Substitutions in a minibinder against an AbiEi antitoxin domain protein

The target was an AbiEi antitoxin C-terminal domain-containing protein from a Deltaproteobacteria bacterium.

Target sequence: MELGAARIEFLPHPHALRRRRAQMLGTRTVDRRGRSLRVTGPEHTLLDGFRHPDRVGGLQELVESAAGFGVLDLALLRKLLETYGEKRLWAAAGWFLERHQQGFFVPPEYLASMAPHRPAAPRYLERGRRGGKLFSRWNLIVPPALASAAEPDEA

Starting binder: MKSRKIKYKDLSPDLQDLFRDYIEYAKKKGLTLHILIFGSEDDPVYSFFFFGKKFIQPALKLN

Predicted structure:
Amino acid sequence: MELGAARIEFLPHPHALRRRRAQMLGTRTVDRRGRSLRVTGPEHTLLDGFRHPDRVGGLQELVESAAGFGVLDLALLRKLLETYGEKRLWAAAGWFLERHQQGFFVPPEYLASMAPHRPAAPRYLERGRRGGKLFSRWNLIVPPALASAAEPDEA
Amino acid sequence: MKSRKIKYKDLSPDLQDLFRDYIEYAKKKGLTLHILIFGSEDDPVYSFFFFGKKFIQPALKLN
Repeated sequence: MELGAARIEFLPHPHALRRRRAQMLGTRTVDRRGRSLRVTGPEHTLLDGFRHPDRVGGLQELVESAAGFGVLDLALLRKLLETYGEKRLWAAAGWFLERHQQGFFVPPEYLASMAPHRPAAPRYLERGRRGGKLFSRWNLIVPPALASAAEPDEA
Repeated sequence: MKSRKIKYKDLSPDLQDLFRDYIEYAKKKGLTLHILIFGSEDDPVYSFFFFGKKFIQPALKLN
């Protein structure tokens, strides 16, 4: 019998993190059943999702679910983004934080500090998608469903 | 090293025990769970994605 609908995948550590010996950045130790697990915190998890959307159920589900983190450590998120050094990842995170700016209490100056790290040319948030809305602040093309459903869950 | 998918039943007994509560929680709450395991057997880093109804990280809250 297979428990639940869990999907499990082994991956190498991201090369950028391994090169800088930062695989543990943004992780916590969780004790379960007498064992210690090294678990990514919300900031690291969010970026894992943006880097591997097809492995984690797709971009739509990631973006909608990640709104439920409640709190993100913005200094830590920035350190992770700097460590990865991927301009598209900066753009994805900046777009996401702007989308949920009120809910995560993101200072406007924090968002402004992210924008210079955006790609020089437009990049797709989700590869293989046709069409979408260009968010010029991030040089990021966002799938129409995500772009049009940007209203916060305040109802 | 290459990525590879694995089924719950094919995990080591230790990993099955560790993930059981998370899988049961996801089932109880109607969430879909994705687990990414980064690195070697000696020093793995786990990313848990609990999807549905805007909850994503109960693994950190259960501690």

All structures and binding outcomes here were predicted by modeling, not measured.

1. The first variant applied p.Ser3Leu/p.Leu36Tyr/p.Phe49Ser/p.Phe51Trp to the starting template. Binder Ser3 and Leu36 had touched target Leu11, and both phenylalanines had rested on target Val56 and Leu62. The variant underperformed heavily in silico and was dropped. Binder Ser49 made almost no contact, and Trp51 shifted toward target Asp54 through Gly57. Uncovering target Leu62 was a plausible cost.

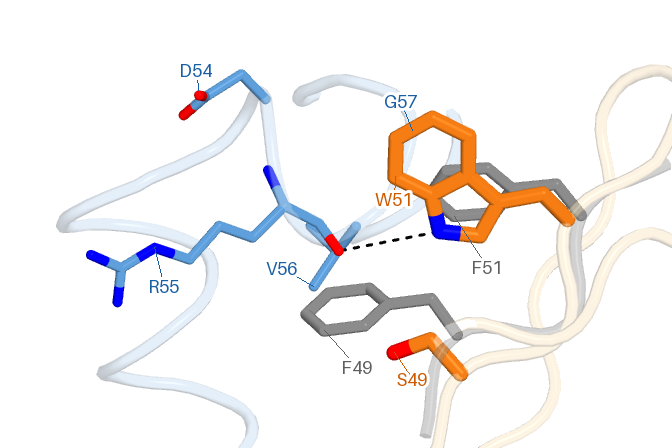
Binder p.Phe51Trp/p.Phe49Ser near target Asp54 through Gly57, with old side chains gray, new ones orange and target residues blue. These views use one predicted model apiece and draw its polar contacts as dashes; the description keeps to bonds found in a majority of the models.

2. In p.Met1Ala/p.Arg4Lys/p.Glu41Asp, binder Met1 had covered target Phe10 through Pro12, Arg4 had paired with the backbone of target Phe10, and Glu41 had lacked a lasting partner. The predicted effect was neutral, so the template stayed. Binder Lys4 kept the backbone hydrogen bond, suggesting that the packing lost at this end was dispensable.

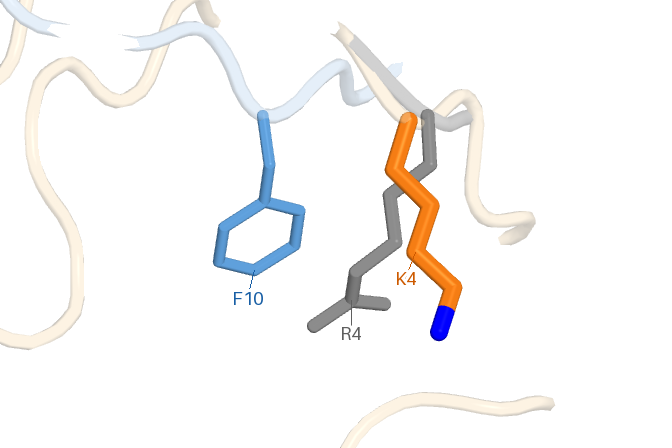
Binder p.Arg4Lys beside target Phe10.

3. Next came p.Ile6Leu/p.Asp21Pro/p.Tyr22Thr. The old residues had contacted, respectively, target Ile8 and Phe10, Arg32 and Arg33, and Arg32 and Leu37. The combination was computed to be unfavorable and was discarded. Binder Thr22 hydrogen-bonded to target Arg32, but Pro21 lost both of the aspartate's salt bridges and may also have strained the helix.

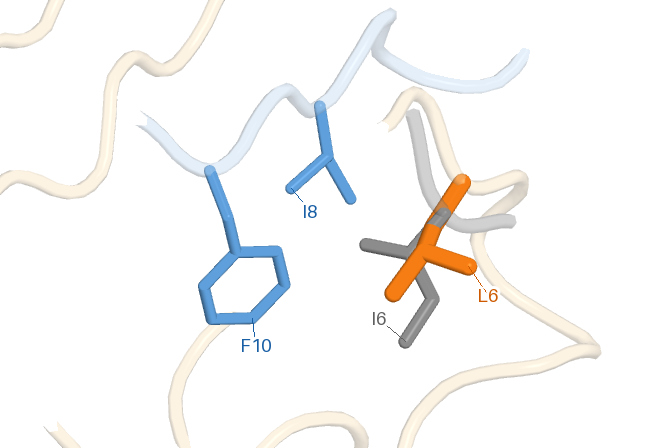
Binder p.Ile6Leu with target Ile8 and Phe10.

4. Before p.Leu11Val/p.Phe49Tyr/p.Phe50Met/p.Asn63Glu, binder Leu11 had touched target Ile8, and Phe49 had sat among target Thr45, Asp48, Gly49, Val56 and Leu62. The other two had made little contact. Expected to be a weaker binder, the variant was set aside. Binder Tyr49 hydrogen-bonded to the backbone of target Thr45 and Gly49, which perhaps did not repay the cost of burying a hydroxyl.

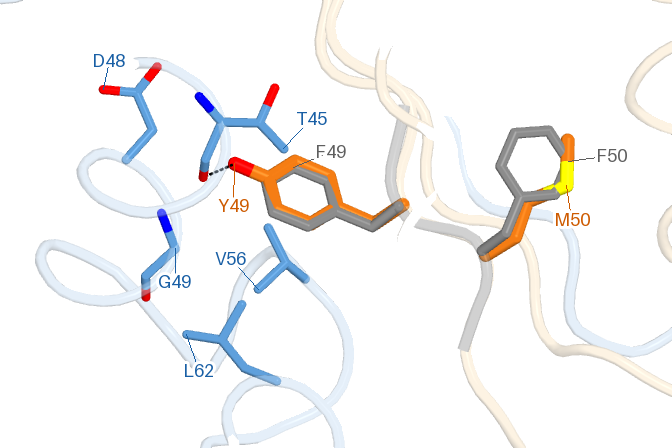
Binder p.Phe49Tyr/p.Phe50Met with target Thr45, Asp48, Gly49, Val56 and Leu62.

5. Of the residues replaced in p.Pro44Glu/p.Phe48Trp/p.Lys61Gln, only binder Phe48 had made firm contact, with target Val39. The predicted effect was negative, and the template remained. Binder Trp48 still lay against the same valine, so the contacts offered no clear explanation.

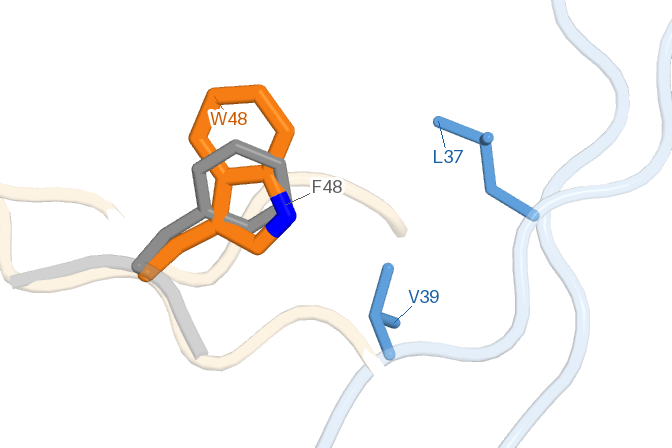
Binder p.Phe48Trp beside target Leu37 and Val39.

6. For p.Leu11Lys/p.Lys54Tyr/p.Phe55His, binder Leu11 had leaned on target Ile8, while Lys54 and Phe55 had grazed the area around target Ser65. Predicted binding was essentially unchanged, and nothing was adopted. None of the new residues held a steady contact, implying that these positions contributed little.

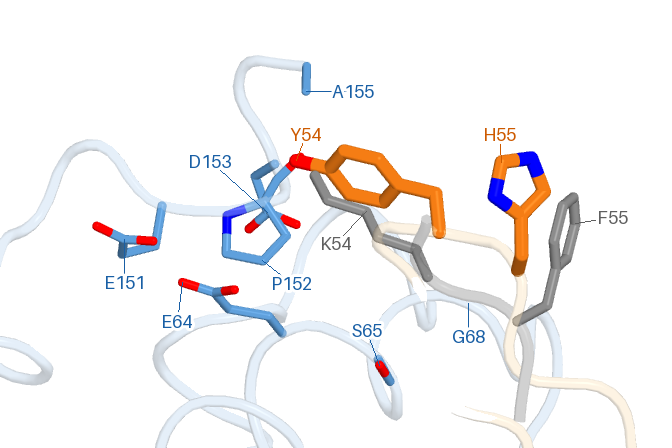
Binder p.Lys54Tyr/p.Phe55His with target Glu64, Ser65 and Gly68.

7. The set p.Leu36Tyr/p.Tyr46Gln/p.Phe49Tyr/p.Leu60Gln replaced side chains whose partners had included target Leu11, Leu37, Leu62 and Val39, respectively. It underperformed in silico and was not kept. Binder Tyr49 hydrogen-bonded to target Asp48 but left Leu62, and binder Tyr36 and Gln60 lost target Val56 and Val39. Thinner hydrophobic packing was a likely cause.

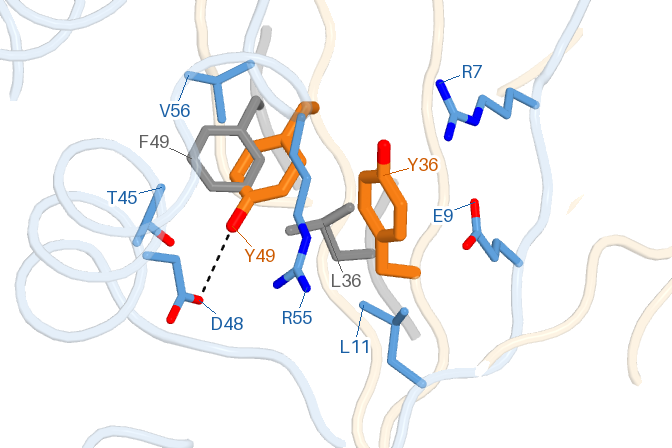
Binder p.Phe49Tyr/p.Leu36Tyr with target Glu9, Leu11, Asp48, Arg55 and Val56.

8. In p.Arg4Phe/p.Leu11Val/p.Leu36Gln/p.Ile56Leu, binder Leu36 had bridged target Leu11 and Val56, and the others had met target Phe10, Ile8 and the patch around Phe69. The variant was computed to be unfavorable, leaving the template in place. Binder Gln36 traded target Val56 for a hydrogen bond to the Arg55 backbone. The other three kept their partners, so the lost nonpolar bridge seemed the likeliest cause.

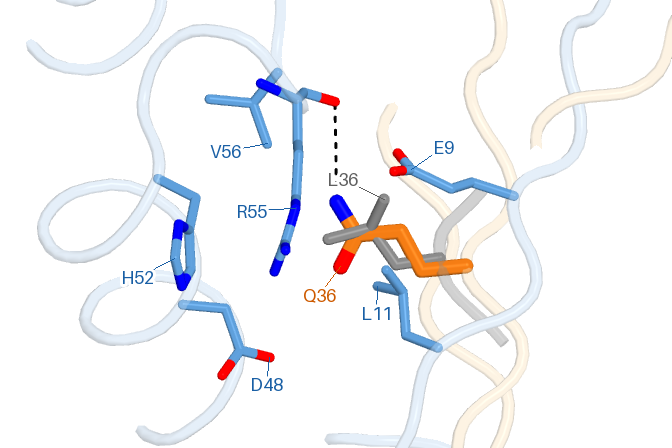
Binder p.Leu36Gln among target Leu11, Arg55 and Val56.

9. Before p.Ser3Lys/p.Phe38Tyr/p.Lys61Glu, binder Ser3 had hydrogen-bonded to target Arg55, Phe38 had nestled against target Leu11, His13, Pro14, Asp48 and His52, and Lys61 had been free. The variant performed on a par in silico and was not adopted. Binder Lys3 formed a salt bridge with target Glu9, and Tyr38 hydrogen-bonded to target Asp48 and Arg55. These bonds may only have offset the cost of displacing water.

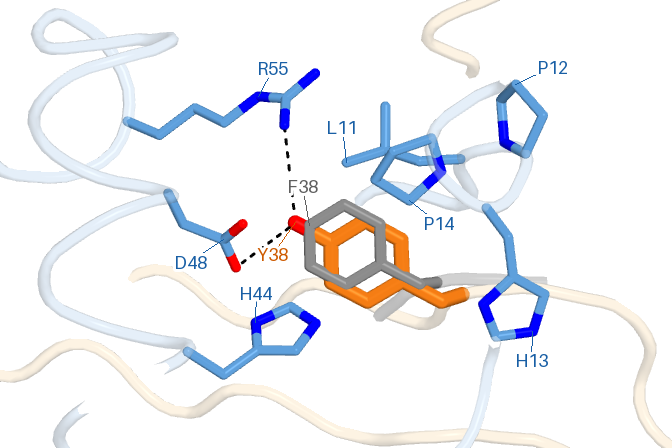
Binder p.Phe38Tyr with target Leu11, His13, Pro14, Asp48 and Arg55.

10. In p.Ile6Val/p.Phe51Met/p.Ile56Gln, binder Ile6 had touched target Ile8 and Phe10. Binder Phe51 had covered target Val56, Glu61, Leu62 and Ser65, and Ile56 had met target Ser65, Ala66 and Phe69. The variant outperformed the template in silico and replaced it. Binder Val6 kept its backbone pairing, Met51 retained target Glu61, Leu62 and Ser65, and Gln56 only skimmed the surface. Flexible methionine may have fitted the target helix more easily, although no substitution was isolated.

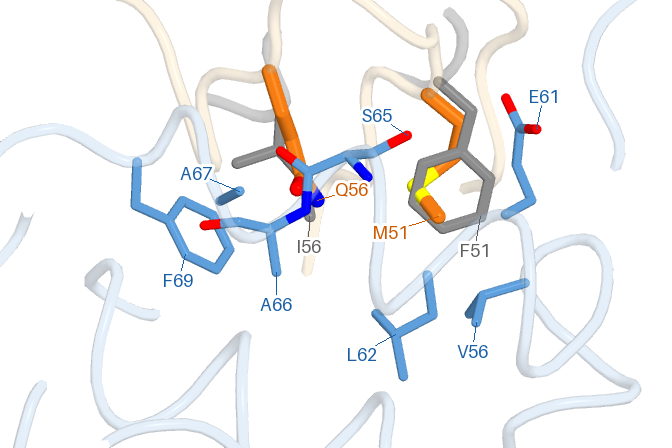
Binder p.Phe51Met/p.Ile56Gln with target Glu61, Leu62, Ser65 and Phe69.

11. The residues exchanged in p.Leu33Lys/p.Tyr46Trp/p.Phe48Glu/p.Leu62Ile had contacted target Ala6, Leu37, Val39 and Arg32, in that order. The predicted effect was strongly negative, and the variant was dropped. Binder Glu48 left target Val39 for a salt bridge with target Arg32, and binder Val6 lost its backbone bond to target Ile8. Charges at two hydrophobic strand positions probably disturbed the fit.

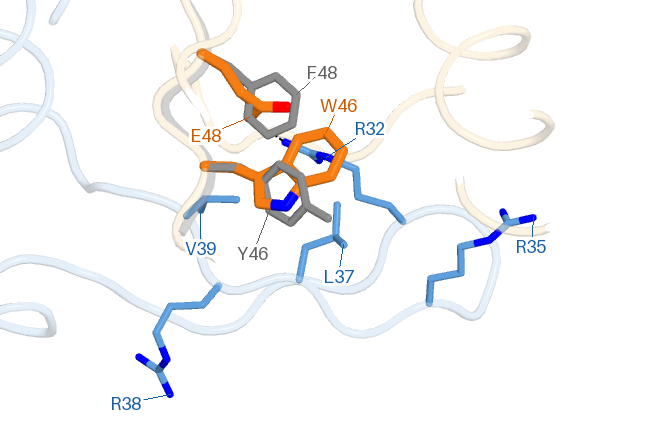
Binder p.Tyr46Trp/p.Phe48Glu with target Arg32, Leu37 and Val39.

12. For p.Ser3His/p.His34Glu/p.Ile35Trp, binder Ser3 had hydrogen-bonded to target Glu9 and Arg55, His34 had touched target Arg7 and Val56, and Ile35 had paired with the backbone of target Arg7 and Glu9. The result was expected to be a weaker binder and was discarded. Binder His3 lost target Arg55, Glu34 lost target Arg7, and Trp35 lost both backbone bonds. The bulky indole may have pried the strands apart.

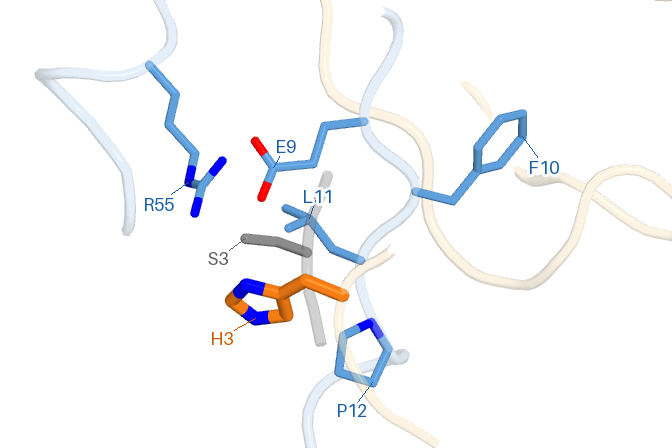
Binder p.Ser3His near target Glu9, Leu11 and Arg55.

13. With p.Lys5Tyr/p.Leu33Val/p.Phe38Ile/p.Gln56Ile, the outgoing residues had met target Glu9, Ala6, the pocket around His13 and, faintly, Ser65. This set was computed to be unfavorable, so the template stood. Binder Ile56 regained its original contacts, but Ile38 no longer reached target Pro14 or Asp48, suggesting that the pocket preferred an aromatic ring.

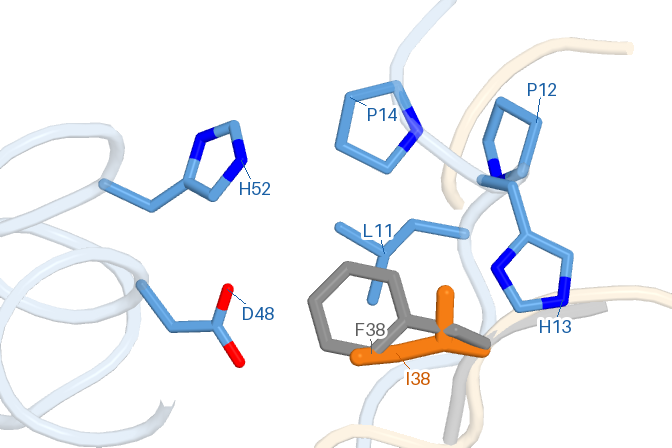
Binder p.Phe38Ile with target Leu11, His13, Pro14 and Asp48.

14. Before p.Lys5Ile/p.Leu18Asp/p.Phe49Asn, binder Lys5 had sat near the like-charged target Arg7, Leu18 had touched target Arg32, Arg35 and Leu37, and Phe49 had filled the site between target Thr45 and Leu62. The predicted effect was neutral, and the template was retained. Binder Asn49 kept only target Val56. Ile5 in the binder removed the repulsion and Asp18 formed a salt bridge with target Arg35, so either these compensated or the ring was not essential.

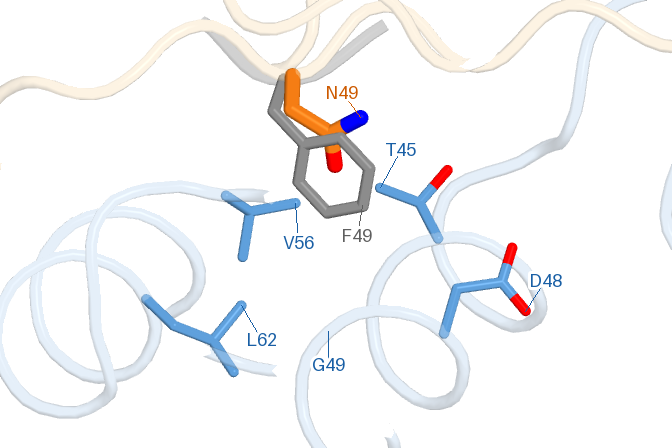
Binder p.Phe49Asn with target Thr45, Asp48, Gly49, Val56 and Leu62.

15. In p.Val6Ile/p.Leu18Ser/p.Gly39Gln, binder Val6 and Gly39 had made backbone bonds to target Ile8 and Leu11, while Leu18 had faced target Arg32, Arg35 and Leu37. The variant roughly matched the template in silico without replacing it. Both backbone bonds survived, and binder Ser18 touched only target Leu37, so a large hydrophobic side chain appeared unnecessary there.

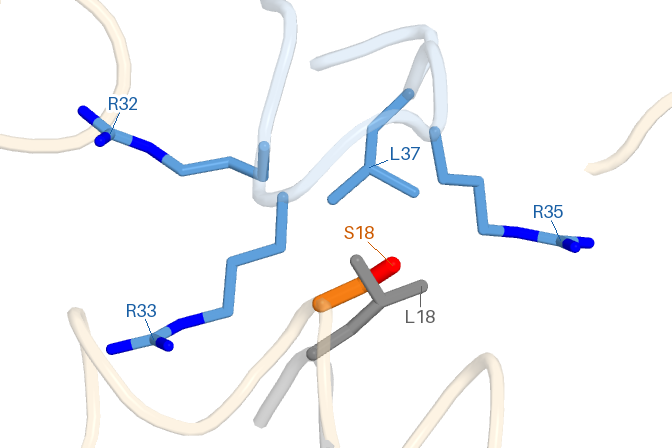
Binder p.Leu18Ser with target Arg32, Arg33, Arg35 and Leu37.

16. For p.Ser3Pro/p.Asp17Glu/p.Leu18Asp/p.His34Tyr, binder Ser3 had bonded to target Glu9 and Arg55, Asp17 and Leu18 had met target Arg33 and Arg35, and His34 had touched target Arg7 and Val56. Expected to be a stronger binder, this variant became the template. Binder Glu17 and Asp18 formed salt bridges with target Arg33 and Arg35, Pro3 lay against target Leu11 and Arg55, and Tyr34 added target Gly57. Charge pairing and broader packing may both have helped.

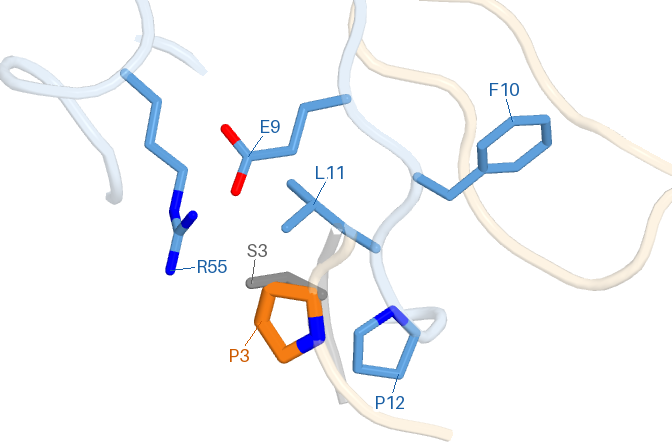
Binder p.Ser3Pro near target Glu9, Leu11 and Arg55.

17. Before p.Arg4Val/p.Tyr8Glu/p.Pro44Val/p.Met51Tyr, binder Arg4 and Tyr8 had engaged target Phe10 and Ile8, Pro44 had brushed target Arg38, and Met51 had touched target Val56, Glu61 and Leu62. The variant underperformed by a wide margin in silico and was dropped. Binder Tyr51 gained a hydrogen bond to the target Val56 backbone, but binder Met1, Val4 and Glu8 largely disengaged. Release of the N-terminal segment, and perhaps the larger ring, could explain the decline.

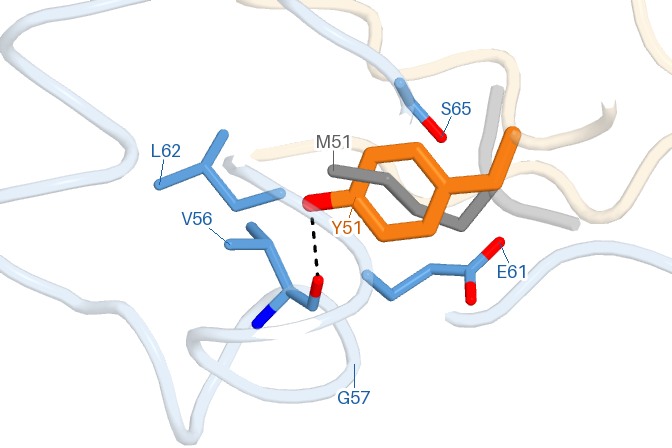
Binder p.Met51Tyr with target Val56, Glu61, Leu62 and Ser65.

The best predicted design was variant 16, which combined p.Ile6Val/p.Phe51Met/p.Ile56Gln with p.Ser3Pro/p.Asp17Glu/p.Leu18Asp/p.His34Tyr. It outperformed the starting binder in silico, and its interface was modeled with confidence.

Final binder: MKPRKVKYKDLSPDLQEDFRDYIEYAKKKGLTLYILIFGSEDDPVYSFFFMGKKFQQPALKLN

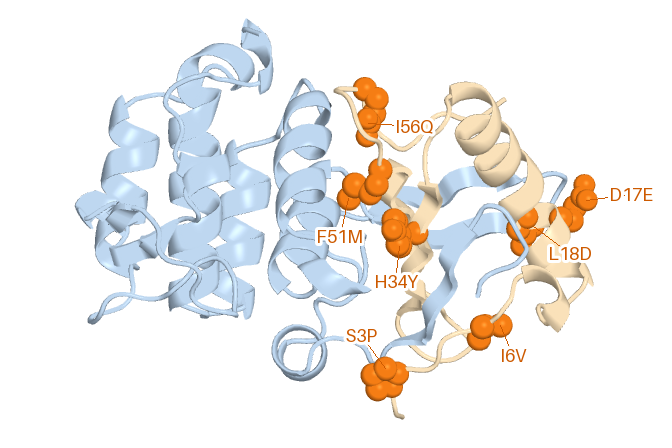
The final complex, with the target pale blue, the binder pale orange and side chains that differ from the start as orange spheres.

The predictions favored a binder that paired with two target strands. Binder residues 4, 6, 33, 35, 37 and 39 made backbone bonds along target Arg7 through Leu11, and binder Tyr46 did so with target Arg38 and Thr40. Around this frame they favored aliphatic side chains at binder positions 35 and 36, an aromatic ring at 38 and phenylalanine at 48. The target's Val56 and Leu62 patch suited binder Phe49 and Met51, although Asn49 was tolerated in one combination. Acidic residues at binder positions 14, 17, 18 and 21 complemented target Arg32, Arg33 and Arg35, and Pro3, Val6, Tyr34 and Gln56 in the binder accompanied the predicted gains.

The predictions disfavored binders with proline at helix position 21, charges at 33 and 48, tryptophan at 35, tyrosine or glutamine at 36, tyrosine at 49, or tryptophan or tyrosine at 51. Because substitutions always came in groups, these preferences remain inferences. Across them, a new hydrogen bond seldom appeared to repay lost strand pairing or hydrophobic packing.